# Fitting a minibinder to a sterol carrier family protein

How does a small helical protein grip a surface rich in methionine? This site on a sterol carrier family protein presents flexible, oily side chains among polar groups. A binder must cover the oily parts without stranding the polar ones away from water or a hydrogen-bond partner.

Target sequence: MSDVMAEAEAALKAKLADADIGGTVKFDIEGEGAIMVDDGGVRQGDDAADVTLKADADTFREILDGSLNPTAAFMGGKLTVDGDMGLAMKLASELG

Starting binder: SFNLKGLTLPEQIAKTKTDIIDTIKLIPAIPVRMAQVRQEIADLKNNPGDLSEKEAKEKIKEKKAHLRNRKEFERLNKILLPELKEQLRRLQQ

All structures and binding changes here are computed, not measured. Each step mutates the reference, meaning the best binder so far. Residues belong to the binder unless marked as the target's.

## Step 1: K15G and F73Y

Is binding impaired by K15G with F73Y?

Prediction: Yes, severely. F73, on helix 2, nestles against target T71, F74, M75, M85 and M89, while K15, on helix 1, makes no lasting contact. The variant has no reliable placement. Burying tyrosine's hydroxyl may be costly, and glycine may loosen the helix.

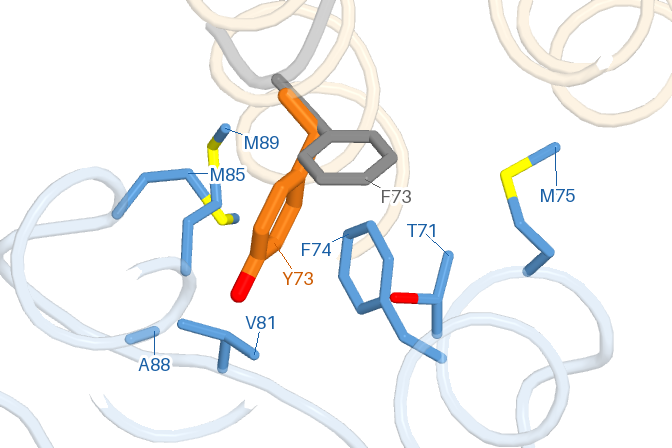
F73Y near target F74, M75, M85 and M89, with the old side chain gray, the new one orange and target residues blue. Throughout, dashed lines are the polar contacts of just the one model drawn; some don't hold up in repeat predictions, and the text doesn't count them.

## Step 2: L9N and F73L

What is the expected effect of L9N with F73L?

Prediction: Greatly diminished binding. No dependable complex emerges. L9, on helix 1, has no steady target partner, so suspicion falls on replacing the broad F73 ring with a smaller leucine, although L9N could affect folding.

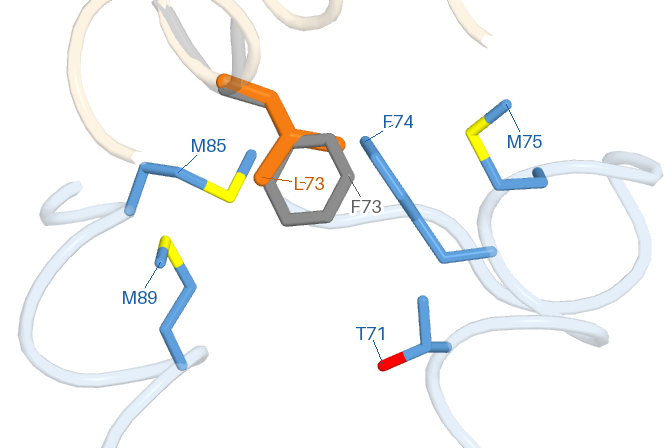
F73L beside target T71, F74, M75, M85 and M89.

## Step 3: I30Y and F73W

Weaker or stronger: the binder with I30Y and F73W?

Prediction: Much weaker. In the reference, I30 on helix 1 joins F73 against target M75. Both replacements add bulk, so crowding may explain why the variant's position is uncertain.

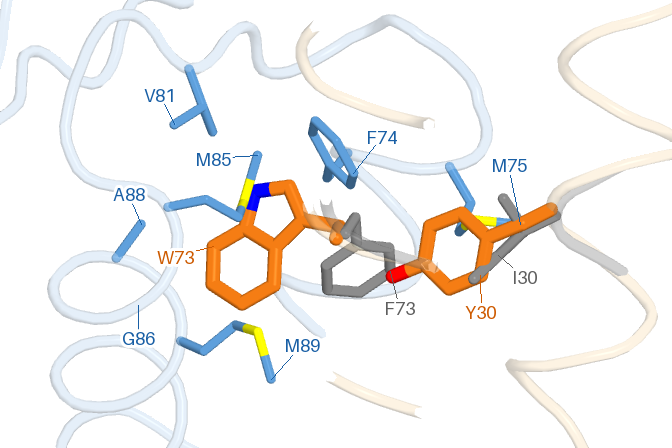
F73W and I30Y near target F74, M75, M85 and M89.

## Step 4: E72L and L76W

In brief, how do E72L and L76W affect binding?

Prediction: Very negatively. On helix 2, E72 lies against target M85, and L76 against target M85 and M89. The variant docks unconvincingly despite its extra hydrophobic surface, perhaps because tryptophan fits poorly.

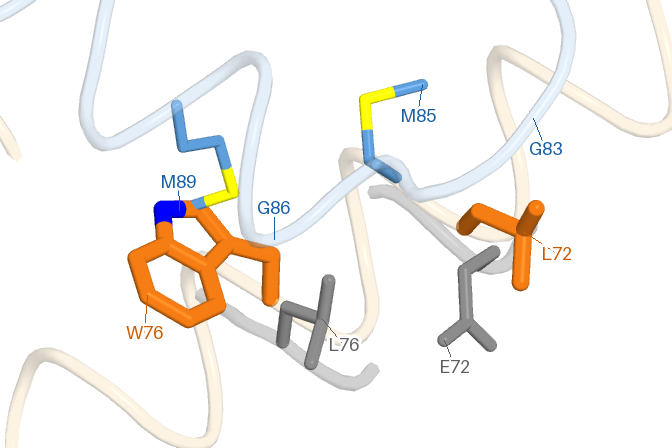
L76W and E72L near target M85, G86 and M89.

## Step 5: R33K and R70E

Do R33K and R70E impair binding?

Prediction: Yes, greatly. R33 on helix 1 and R70 on helix 2 touch target M75 and F74, respectively, and hydrogen-bond to their backbones. Lysine has less reach and glutamate cannot donate such a bond, which may be why no clear binding mode remains.

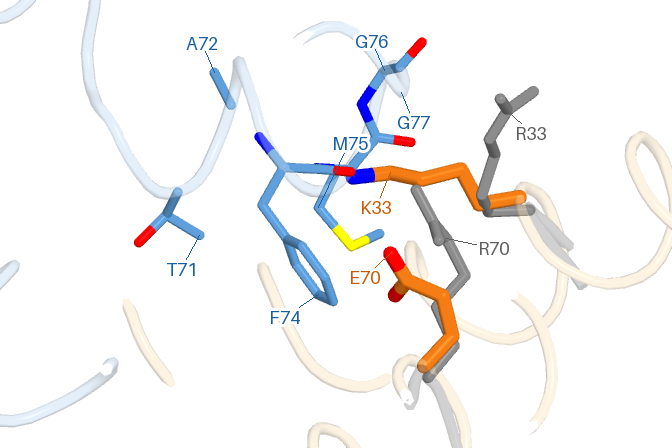
R33K and R70E near target F74, M75 and G76.

## Step 6: R33V and N77I

What should we expect from R33V with N77I?

Prediction: A large loss of binding. The modelled complex is unreliable. N77, on helix 2, only grazes target M89, so the likelier cause is valine's inability to replace the R33 hydrogen bond.

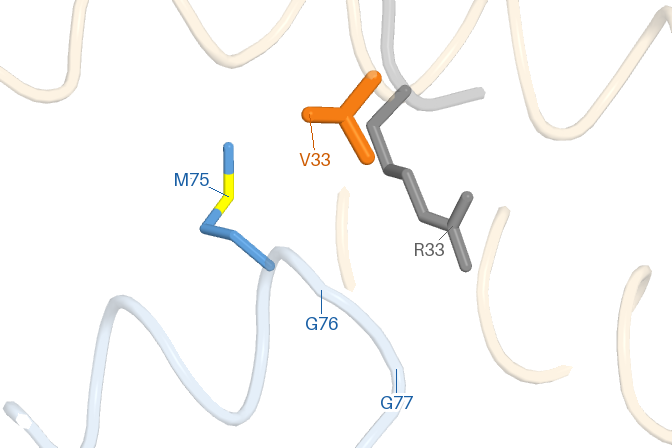
R33V beside target M75, G76 and G77.

## Step 7: K15N and R33Q

Is binding weaker or stronger with K15N and R33Q?

Prediction: Far weaker. K15 has no regular contact to lose, yet the variant finds no convincing position. Glutamine can donate hydrogen bonds, but may be too short to cover target M75 and reach its backbone as R33 does.

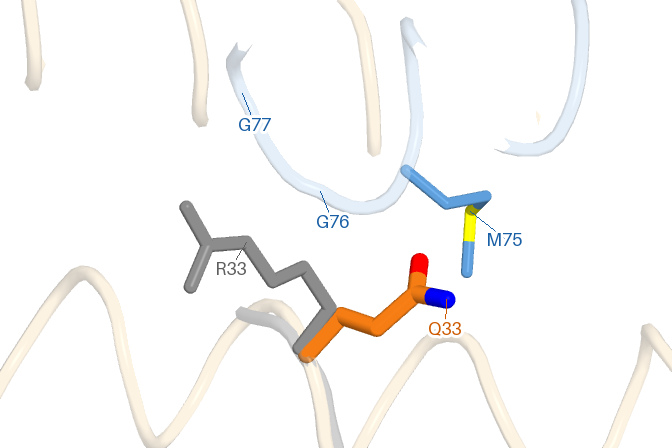
R33Q beside target M75, G76 and G77.

## Step 8: F2I and F73I

What is the effect of F2I with F73I on binding?

Prediction: Strongly negative. The loop residue F2 only brushes target S93, whereas F73 is central. Branched isoleucine probably cannot reproduce that ring's flat packing surface, and the docking becomes uncertain.

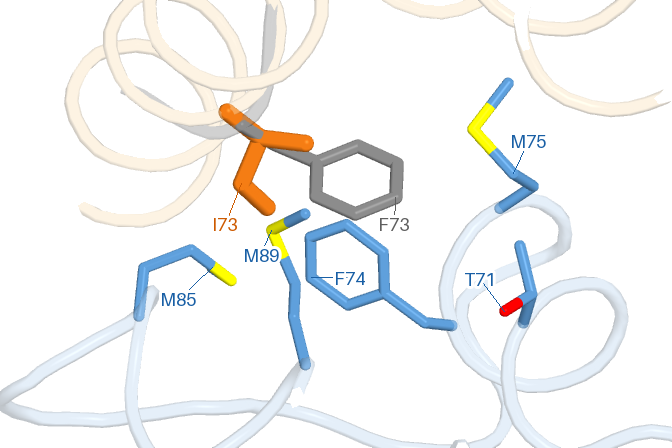
F73I among target T71, F74, M75, M85 and M89.

## Step 9: I30Y and L76K

Does binding suffer with I30Y and L76K?

Prediction: Yes, heavily. No trustworthy arrangement appears. Lysine brings charge to where L76 meets target M85 and M89, and tyrosine may crowd the spot where I30 meets target M75.

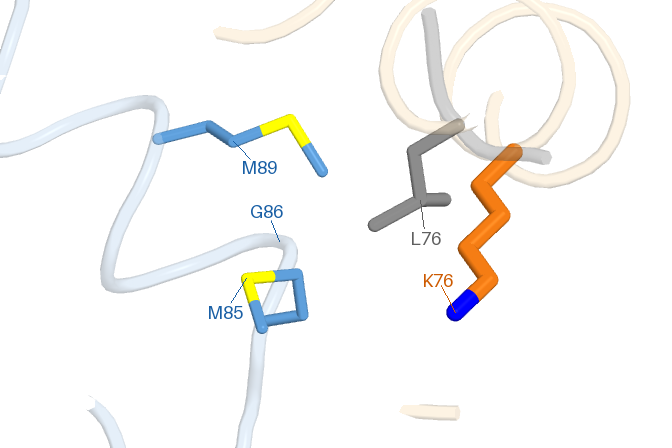
L76K beside target M85, G86 and M89.

## Step 10: N69I and L76I

What change is expected from N69I with L76I?

Prediction: Sharply reduced binding. N69, on helix 2, hydrogen-bonds to the backbone of target V81, which isoleucine's side chain cannot do. L76I stays oily but moves a branch beside the target methionines. Either could account for the ill-defined complex.

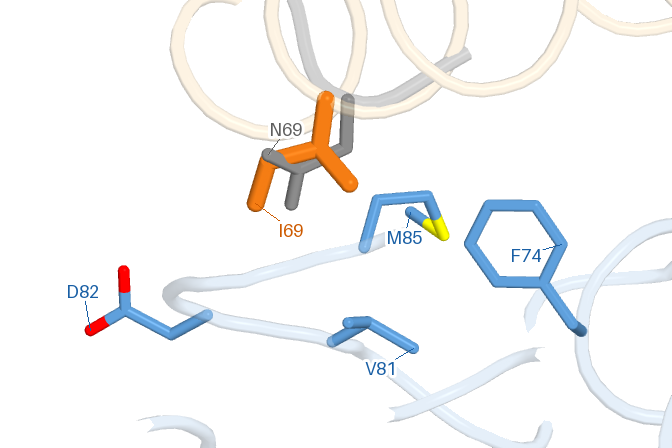
N69I near target F74, V81, D82 and M85.

## Step 11: K5H and F73K

Weaker or stronger with K5H and F73K?

Prediction: Much weaker. K5, in the loop, scarcely reaches target D18. Trading the F73 ring for a charge amid hydrophobic target residues more plausibly explains the lack of a credible interface.

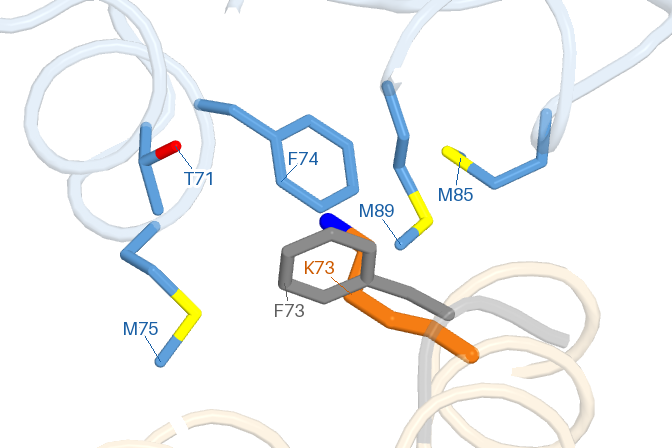
F73K among target T71, F74, M75, M85 and M89.

## Step 12: K63N and L67I

What is the effect of K63N with L67I?

Prediction: Positive. Neither helix 2 position touches the target consistently, before or after, so their contacts do not explain the gain. Both mutations enter the reference, its first change from the starting binder.

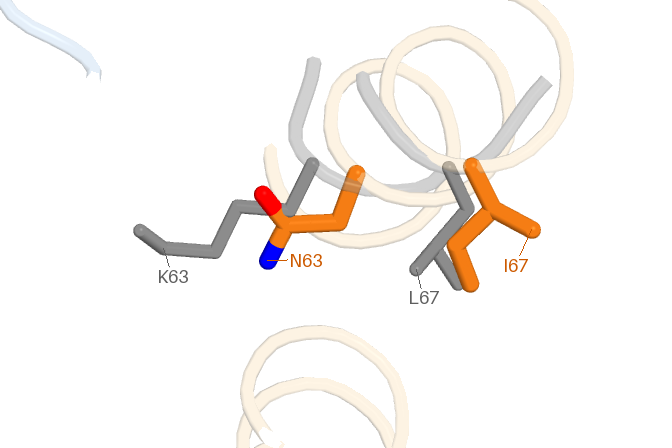
K63N and L67I, with no target residue near enough to draw.

## Step 13: F2D and L76Q

Is binding impaired by F2D with L76Q?

Prediction: Yes, severely. F2 now rests against target K90 and S93, while L76 still covers target M85 and M89. Polar replacements probably sacrifice this packing, and the variant cannot be placed reliably.

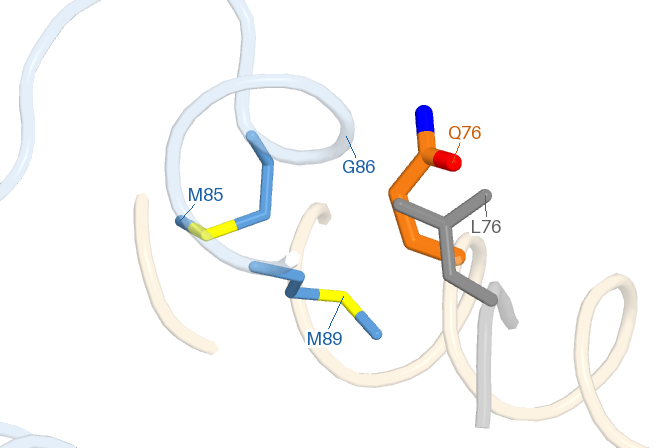
L76Q beside target M85, G86 and M89.

## Step 14: R33Y and N69K

What is the expected effect of R33Y with N69K?

Prediction: Greatly diminished binding. Y33 still touches target M75, and K69 meets target F74 and forms a salt bridge with target D82. K15 gains a hydrogen bond to target S93, and R70 a contact with target M75. However, the bonds to the target backbone at M75 and V81 vanish, possibly outweighing these additions.

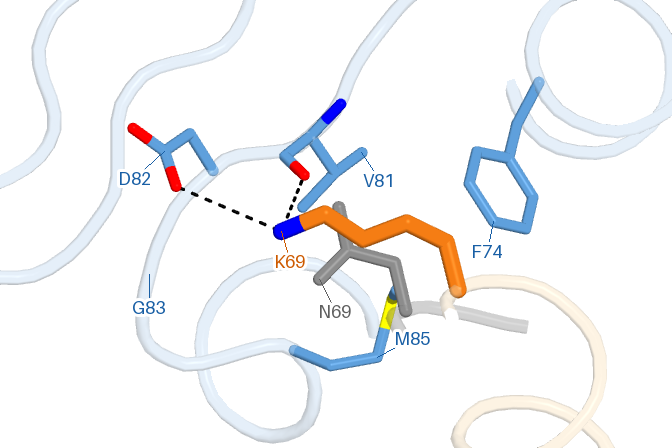
N69K near target F74, V81 and D82.

## Step 15: E72M and L76M

Weaker or stronger: the binder with E72M and L76M?

Prediction: Far weaker. The contacts with target M85 and M89 give way to an uncertain interface. Methionine suits oily surroundings, but its flexibility may make it costlier to hold in place.

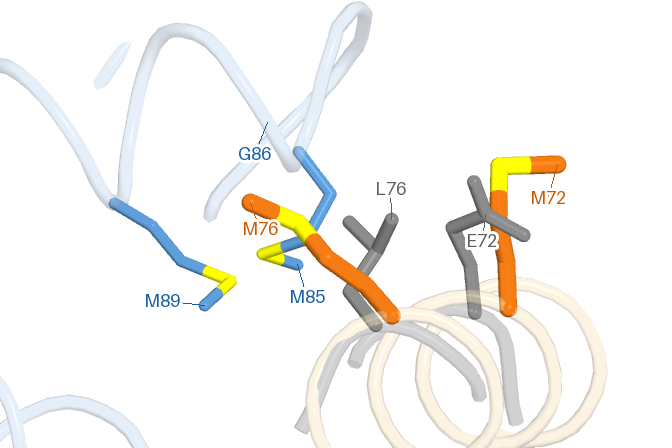
L76M and E72M near target M85, G86 and M89.

## Step 16: N69S and R70Y

In brief, how do N69S and R70Y affect binding?

Prediction: Very positively. Y70 keeps arginine's packing and backbone hydrogen bond with target F74 and also lies against target M75. S69 loses the bond to target V81, only skimming target F74, V81 and M85, while H66 regains its starting contact with target T80.

Tyrosine plausibly suits this spot by pairing an oily ring with a hydrogen-bond donor, and serine may make room, but neither is tested alone. Both join the reference.

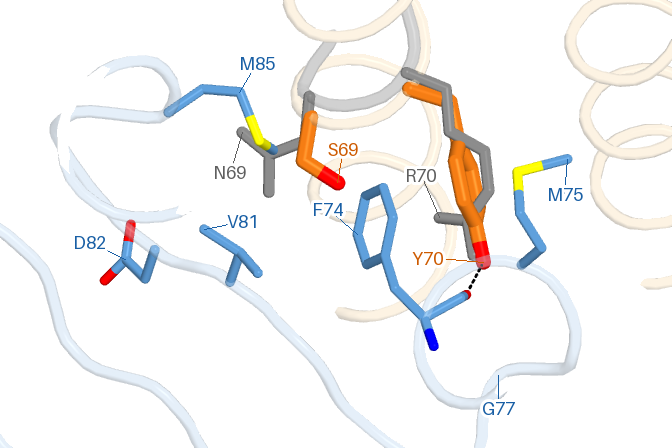
R70Y and N69S near target F74, M75, V81 and M85.

## Step 17: N3Y and L76Y

Do N3Y and L76Y impair binding?

Prediction: Yes. In the loop, N3 hydrogen-bonds to the backbone of target S93 and touches target E94, and Y3 does neither. Y76 retains leucine's partners and adds target G86. R33 gains packing and a backbone bond at target G76, and S69 bonds to the backbone of target V81. The lost loop contacts may outweigh these gains.

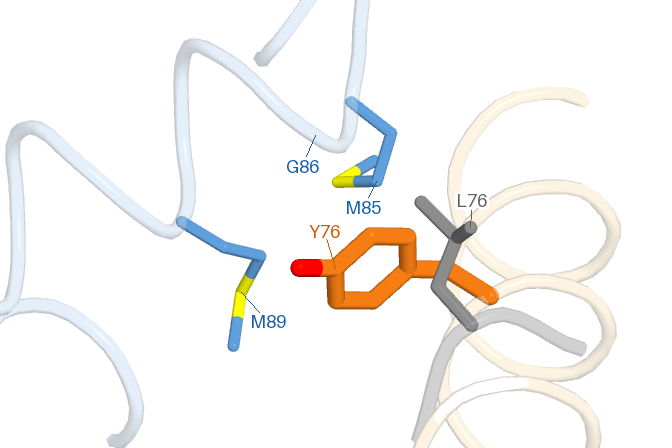
L76Y beside target M85, G86 and M89.

## Step 18: I30H and F73I

What should we expect from I30H with F73I?

Prediction: A large drop in binding. I30 and F73 both flank target M75. Making one more polar and the other smaller probably disrupts that packing, and no dependable complex emerges.

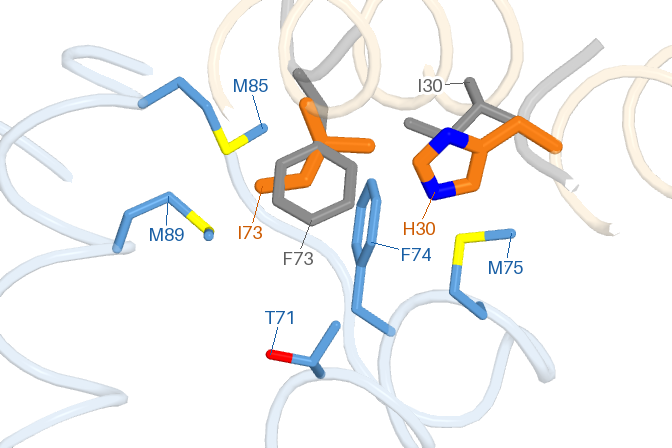
F73I and I30H near target F74, M75, M85 and M89.

## What this target wants from a binder

The best design carries K63N, L67I, N69S and R70Y, and is predicted to bind far better than the starting binder.

Final sequence: SFNLKGLTLPEQIAKTKTDIIDTIKLIPAIPVRMAQVRQEIADLKNNPGDLSEKEAKEKIKENKAHIRSYKEFERLNKILLPELKEQLRRLQQ

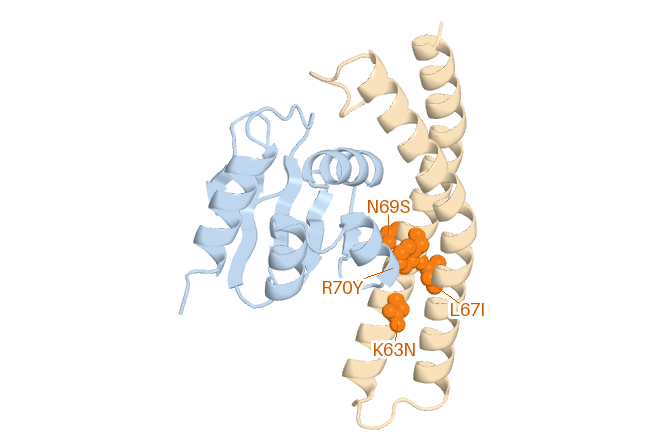
The final complex, with the target pale blue, the binder pale orange and side chains that differ from the start as orange spheres.

The predictions favor a closely fitted hydrophobic core. F73 sits centrally, L26 and I30 cover target M75, and L76 covers target M85 and M89, with E72 alongside. Every variant replacing F73, L76, I30 or R33 fares worse, though always with a second mutation present.

Around this core, the predictions favor side chains that hydrogen-bond to the target backbone: R33 to target M75, Y70 to target F74, and N3 to target S93. Tyrosine at 70 does best as tested, paired with a small serine at 69. F2 and H66 add packing at the edges.

The modelled results argue against putting charge in the core, reshaping its side chains even conservatively, or trading backbone hydrogen bonds merely for additional contacts.